Single and paired swaps in a nanobody against an Imm1 family immunity protein

The target was an Imm1 family immunity protein from Polymorphospora.

Target sequence: MKFAVQWGRNAAVPVATVEELDTVLDHITDERRPQMVNLFNPDHGDPWDEQRILQIGLGNPDRSFAYLDPDQVWAVDPTLEPASEPIWFNYGGTPTEYSTARTRIHPATARQAARDFLTTDGQRPGHIDWQPMTGQV

Starting nanobody, numbered sequentially along the chain: QVQLVESGGGLVQAGGSLRLSCAASGITSRNVTIGWYRQAPGKERELVAGIIVSTGITYYADSVKGRFTISRDNAKNTVYLQMNSLKPEDTAVYYCAAWSIRSFKPEYWGQGTQVTVSS

The two are predicted to dock like this:
Amino acid sequence: MKFAVQWGRNAAVPVATVEELDTVLDHITDERRPQMVNLFNPDHGDPWDEQRILQIGLGNPDRSFAYLDPDQVWAVDPTLEPASEPIWFNYGGTPTEYSTARTRIHPATARQAARDFLTTDGQRPGHIDWQPMTGQV
Amino acid sequence: QVQLVESGGGLVQAGGSLRLSCAASGITSRNVTIGWYRQAPGKERELVAGIIVSTGITYYADSVKGRFTISRDNAKNTVYLQMNSLKPEDTAVYYCAAWSIRSFKPEYWGQGTQVTVSS
């Protein structure tokens, strides 16, 4: 089971265990800039072909997102109302606004989704509501 | 494999509009960005705009915000750049480019299309 974590313009960092994953995610959070973080199998062949990826937001203290491809679904905490305004995360070196509909989980939920994705060998994390939200910017 | 083909360039007077198209093929991942760079004579290529395929989120260089709009046809993997209120300083060769989440720098480029804005 092989996964890697990628954020900003950094090379992807391989992770094999929850401990290794959490160490990398702590480092990203400590950089004090909200980041979109990719988790994927680095041994998947051509990055231009469809591949399984989890994307999460880290670094905002109250709100985050989790997105699964190719499922095209976003994690939602049904008890957490949409924020009053969009929240930004750095996407590959670029500050990027995420809509209030897409930022409806707490950071702890996003981190747990990453752990579940790794431990299930890339399956959709359980015990999270996932909703399709295509086309929203 | 991956191919990007631009169209829509030309000569236009200042204040006018043009629409560039980029037909992309060989890309089935949604975890890519397709966008536009431009290169004016004697200058380096610079990012103009990008669209993240998976989320539809767009970016713009400060110099074009409010004047240029990037969009994507969901069905055809075609990306458009609508350029309004064109200025002579927008004169450049415009390149479609694509980059993946693994490097976030362009790996594929189109041939380029000339945009010339006369005063």

All structures and effects on binding were computed with a model, and none was measured.

The first variant, Asn31→Asp in the nanobody's CDR1, was predicted to diminish binding sharply. Asn31 had rested against the target's Ile53 and hydrogen-bonded to its Asp69. With aspartate, the nanobody could not be placed reliably, probably because a hydrogen-bond donor had become a negative charge facing another.

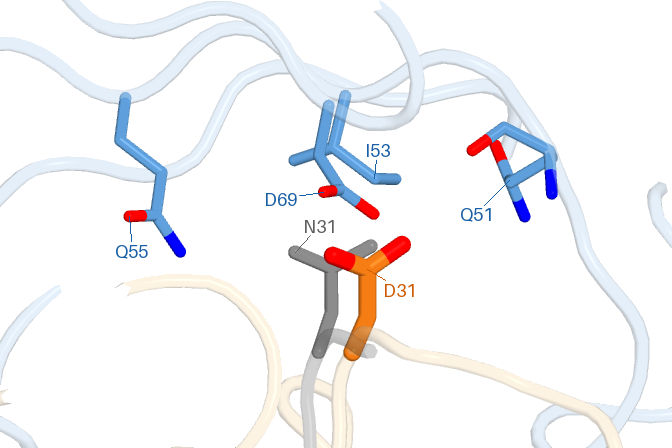
Asn31→Asp, with the old side chain in gray, the new one in orange, and target Gln51, Ile53, Gln55 and Asp69 in blue. Each close-up shows one of several predicted models, with close polar atoms joined by dashes; the discussion ignores those that don't recur across predictions.

Val32→Leu, also in CDR1, left predicted binding about the same. Both side chains lay against target Trp48, so the extra carbon apparently added little, and valine stayed.

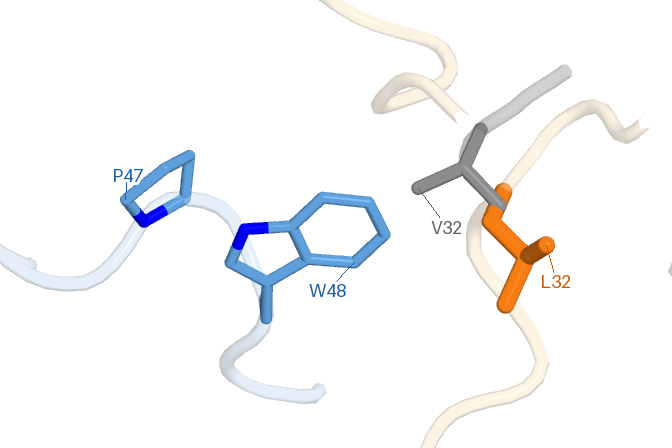
Val32→Leu beside target Pro47 and Trp48.

Asn31→Gln was predicted to boost binding, and this variant became the working design. Glutamine kept the hydrogen bond to target Asp69, added others to the backbone of target Gln51 and Asp69, and lay against target Glu50. One more methylene seemed to bring the neutral amide within reach of backbone groups that asparagine had missed.

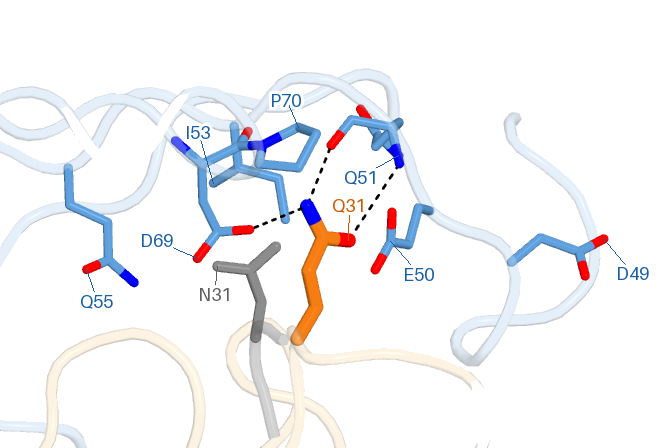
Asn31→Gln among target Glu50, Gln51, Ile53 and Asp69.

In CDR2, Ser54→Tyr was predicted to diminish binding. Serine had hydrogen-bonded to target Asp69 and, through its backbone, to target Gln72. Tyrosine bonded instead to the target's Gln55, Tyr67 and Tyr91, while CDR1 lost hydrogen bonds to target Glu50. Making room for the ring may have cost more than its new contacts repaid.

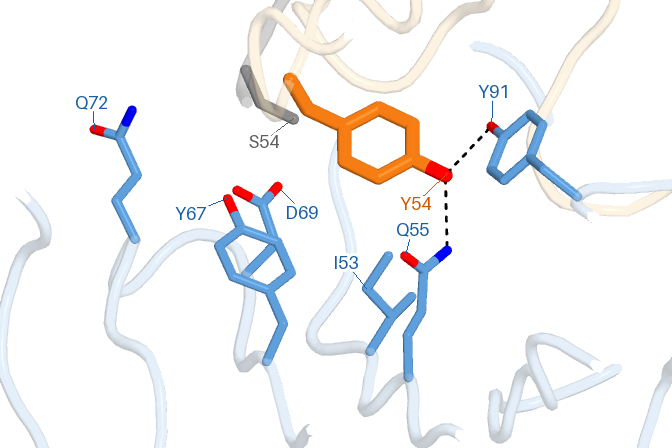
Ser54→Tyr near target Gln55, Tyr67, Asp69 and Tyr91.

The pair Arg30→Pro + Tyr108→Leu was predicted to diminish binding. Proline, which has no backbone NH, lost the main-chain hydrogen bond that Arg30 had made to target Glu50. In CDR3, Leu108 still touched target Trp48, but neighbouring Glu107 no longer hydrogen-bonded to it. Either swap could have been responsible.

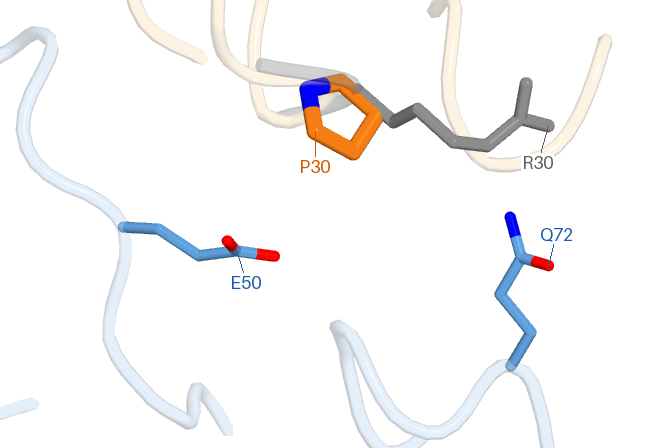
Arg30→Pro near target Glu50 and Gln72.

A predicted boost in binding came with Arg30→Ser + Arg102→Leu, and both swaps entered the working design. Ser30 kept the backbone hydrogen bond to target Glu50 and added one from its hydroxyl. In CDR3, Leu102 gave up arginine's hydrogen bonds to the target backbone at His44 and Asp46 and settled against the target's Asn38, Phe40 and Ile53. That largely nonpolar patch plausibly suited leucine, although neither swap was tested alone.

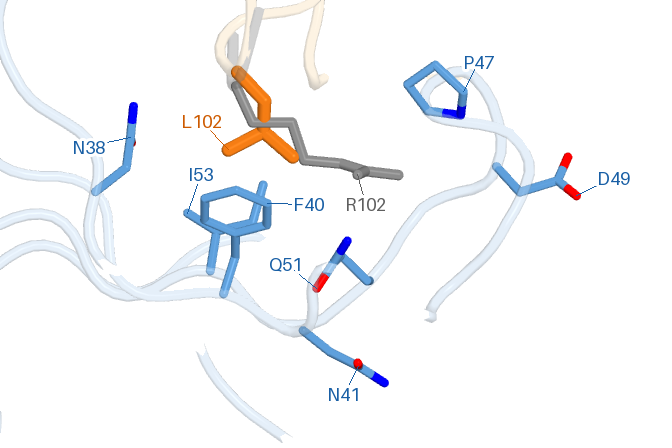
The nanobody's Arg102→Leu beside target Asn38, Phe40, Pro47 and Ile53.

Thr33→Asp in CDR1 was predicted to boost binding and was carried forward. Threonine had made no lasting contact, whereas aspartate met target Tyr91 and hydrogen-bonded to it. A carboxylate is a good acceptor for a tyrosine hydroxyl, which likely explained the gain. The nanobody's Phe104 also picked up a contact with target Met36.

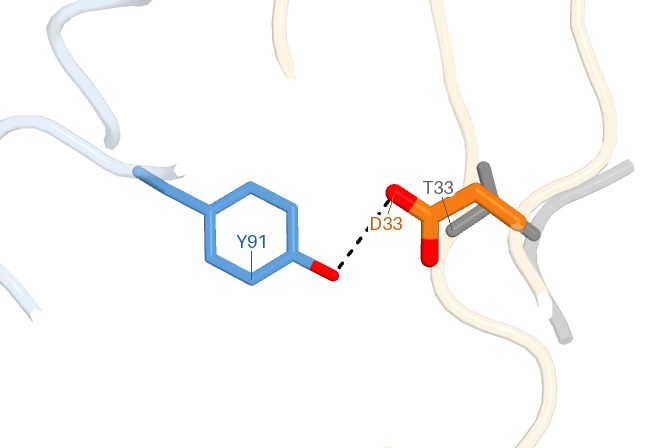
Thr33→Asp beside target Tyr91.

Tyr108→Trp made no appreciable difference to predicted binding and was not kept. Either ring leaned on target Trp48. The nanobody's Val2 and Ile27 gained contact with that residue as its Glu107 lost contact, perhaps an even trade.

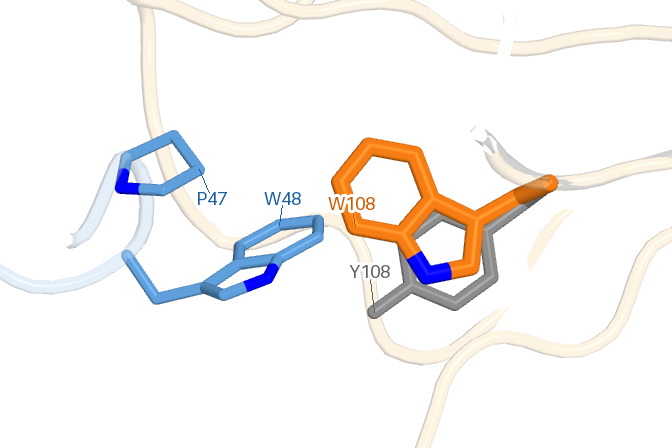
Tyr108→Trp beside target Pro47 and Trp48.

With Ser30→Asn + Ala98→Val, predicted binding held steady, and the working design stayed as it was. Asn30 retained the backbone hydrogen bond but lost serine's side-chain bonds to target Glu50 and Asp69. In CDR3, Val98 reached target Trp48, which alanine had only grazed. The effects may have cancelled, or both may have been small.

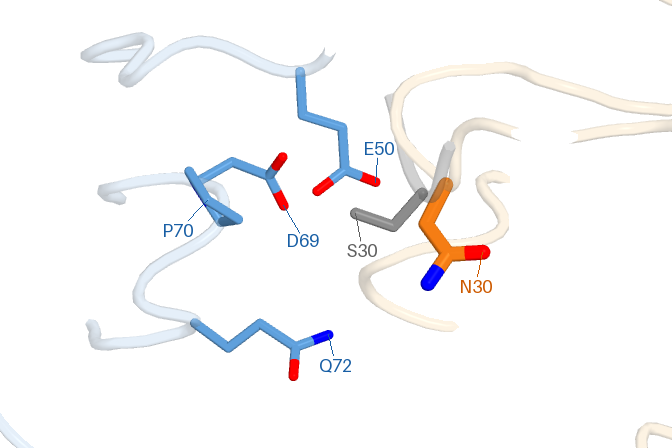
Ser30→Asn near target Glu50, Asp69, Pro70 and Gln72.

Tyr59→Ser + Leu102→Phe was predicted to diminish binding greatly. In CDR2, Tyr59 had covered the target's Tyr91, Thr94 and Thr96, a surface that serine could scarcely reach. Phe102 remained against target Phe40 and Ile53, exchanging target Asn38 for Gln51. Loss of the tyrosine ring was the more obvious suspect, but the paired swap left the cause open.

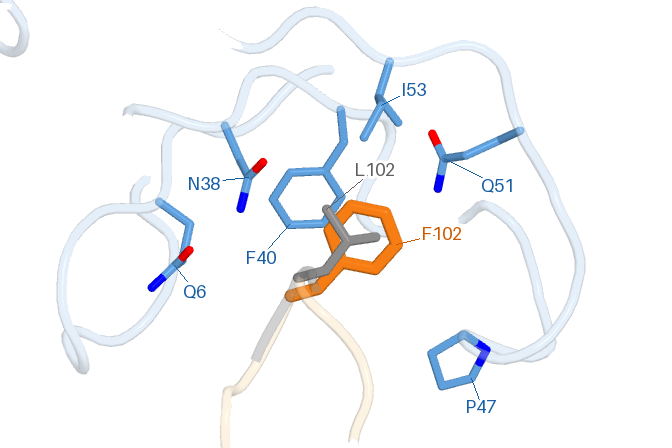
Leu102→Phe among target Asn38, Phe40, Gln51 and Ile53.

Glu107→Phe had essentially no effect on predicted binding and was set aside. Glutamate had both touched and hydrogen-bonded to target Trp48, while phenylalanine lay against target Pro47 and Trp48. Broader nonpolar contact may have made up for the missing bond.

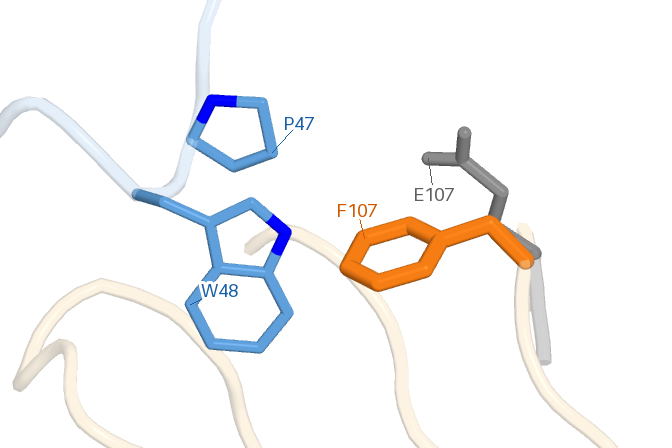
Glu107→Phe beside target Pro47 and Trp48.

Gln31→Val was predicted to diminish binding severely. Glutamine had hydrogen-bonded to target Asp69 and the backbone of target Gln51, and with valine no dependable binding arrangement emerged. A short, branched hydrocarbon presumably lacked both the reach and the polarity for this site.

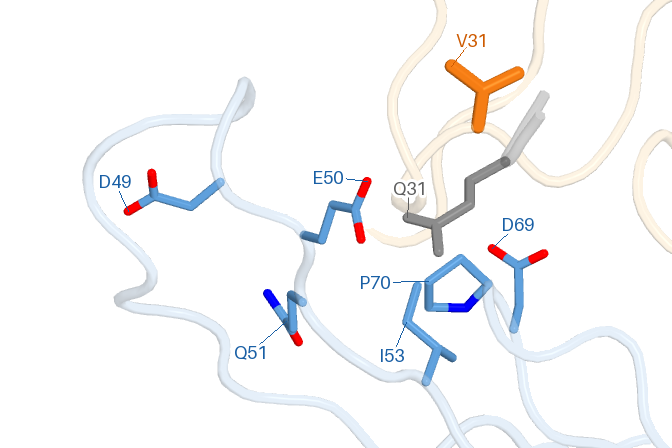
Gln31→Val among target Glu50, Gln51, Ile53 and Asp69.

Predicted binding was about unchanged by Glu107→Trp, so glutamate remained. Like phenylalanine, tryptophan replaced the hydrogen bond with contact across target Pro47 and Trp48, suggesting that this position tolerated quite different chemistry.

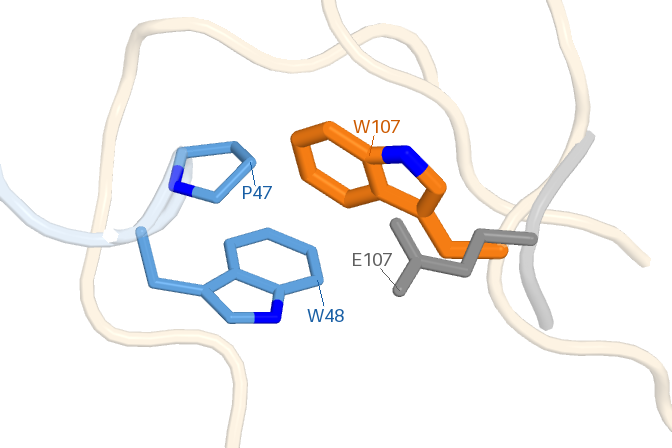
Glu107→Trp beside target Pro47 and Trp48.

The Gln31→Tyr variant was predicted to diminish binding. Tyrosine kept the hydrogen bond to the backbone of target Gln51 and extended to target Asp49, but lost the bond to target Asp69. The nanobody's Ser30 also lost its backbone bond to target Glu50. Well-placed hydrogen bonds seemed to matter more here than surface covered.

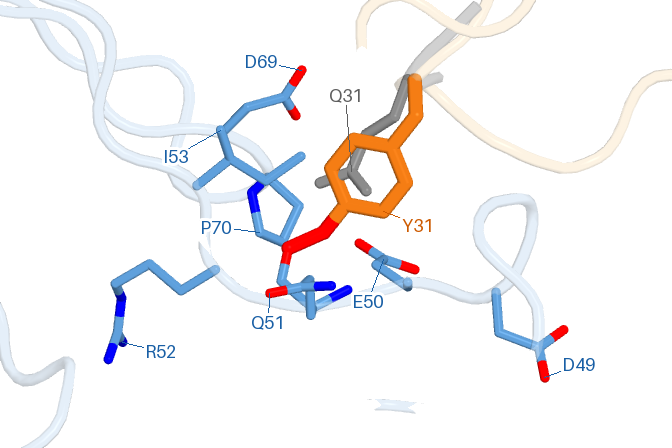
Gln31→Tyr among target Asp49, Glu50, Gln51, Ile53 and Asp69.

In CDR3, Trp99→Pro was predicted to diminish binding steeply. Tryptophan had only brushed target Trp48 and proline made no stable contact, so direct contacts explained little. However, the nanobody shifted on the target, and its Glu107 came away from target Trp48. Losing the large ring or constraining the backbone may have reshaped the loop.

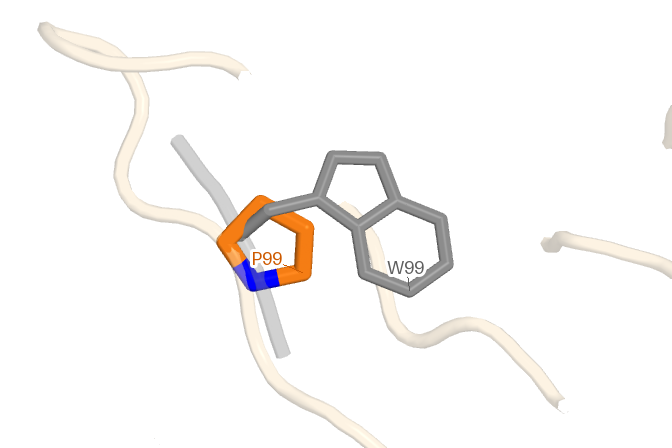
Trp99→Pro, with the old nanobody overlaid on the new pose and no target residue near enough to draw.

Thr55→Asn in CDR2 was neutral for predicted binding and was not adopted. Both residues sat against target Tyr67 and Trp74. The hydrogen bond to the target's Arg102 came from the backbone, which probably explained why it survived.

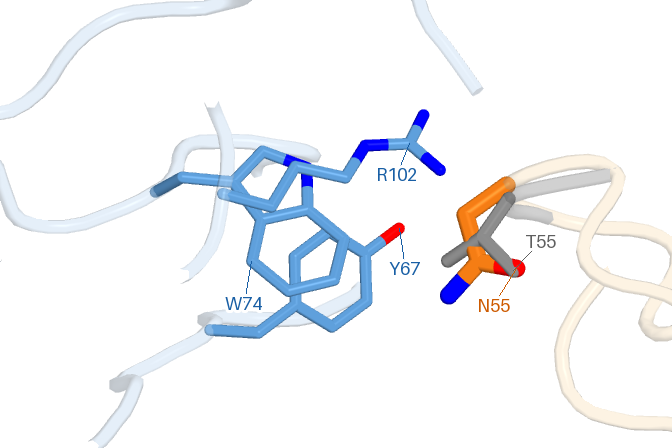
Thr55→Asn near target Tyr67, Trp74 and Arg102.

Tyr59→Arg was predicted to diminish binding. Arginine touched the same target residues, Tyr91, Thr94 and Thr96, so its partners did not explain the decline. A flexible, charged chain may have fitted them less well than a flat ring. Farther away, the nanobody's Ser30 traded its hydrogen bonds with target Glu50 for one with target Gln72.

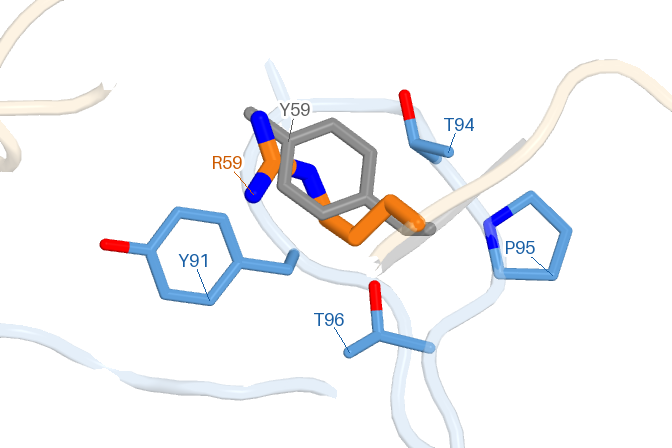
Tyr59→Arg near target Tyr91, Thr94, Pro95 and Thr96.

The best design overall carried Arg30→Ser + Asn31→Gln + Thr33→Asp + Arg102→Leu. Together these swaps were predicted to boost binding greatly over the start, and the interface was modelled with confidence.

Final nanobody: QVQLVESGGGLVQAGGSLRLSCAASGITSSQVDIGWYRQAPGKERELVAGIIVSTGITYYADSVKGRFTISRDNAKNTVYLQMNSLKPEDTAVYYCAAWSILSFKPEYWGQGTQVTVSS

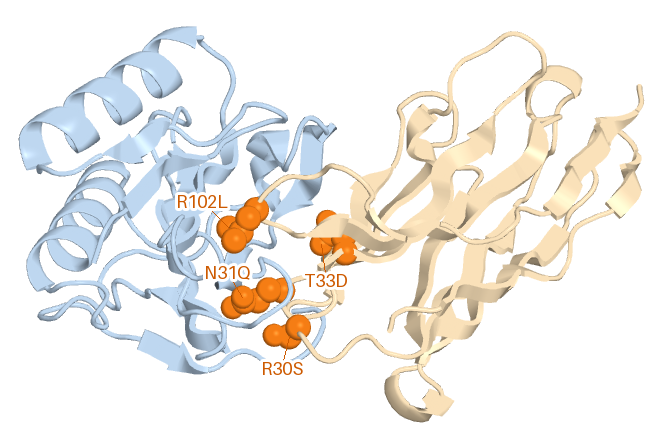
The final complex, with the target in pale blue, the nanobody in pale orange and the side chains that differ from the start as orange spheres.

Against this target, the predictions favored precise polar contacts from CDR1. Position 31 did best with glutamine, whose long, neutral amide bridged target Asp69 and the backbone of target Gln51. Serine at 30 offered a hydroxyl to the target's acidic Glu50 and Asp69, and aspartate at 33 engaged target Tyr91. An acid was thus welcome facing that tyrosine but disfavored at 31, as were valine and tyrosine.

Elsewhere, the predictions favored small, polar serine at 54 and tyrosine at 59, over target Tyr91, Thr94 and Thr96. Leucine at 102, adopted together with Ser30, supplied nonpolar contact with target Phe40 and Ile53. Positions 32, 107 and 108 surrounded target Trp48 and accepted larger side chains without predicted gain. The other changes to avoid were a bulky ring at 54, arginine at 59 and proline at 99, along with serine at 59 and proline at 30 on the weaker evidence of paired swaps.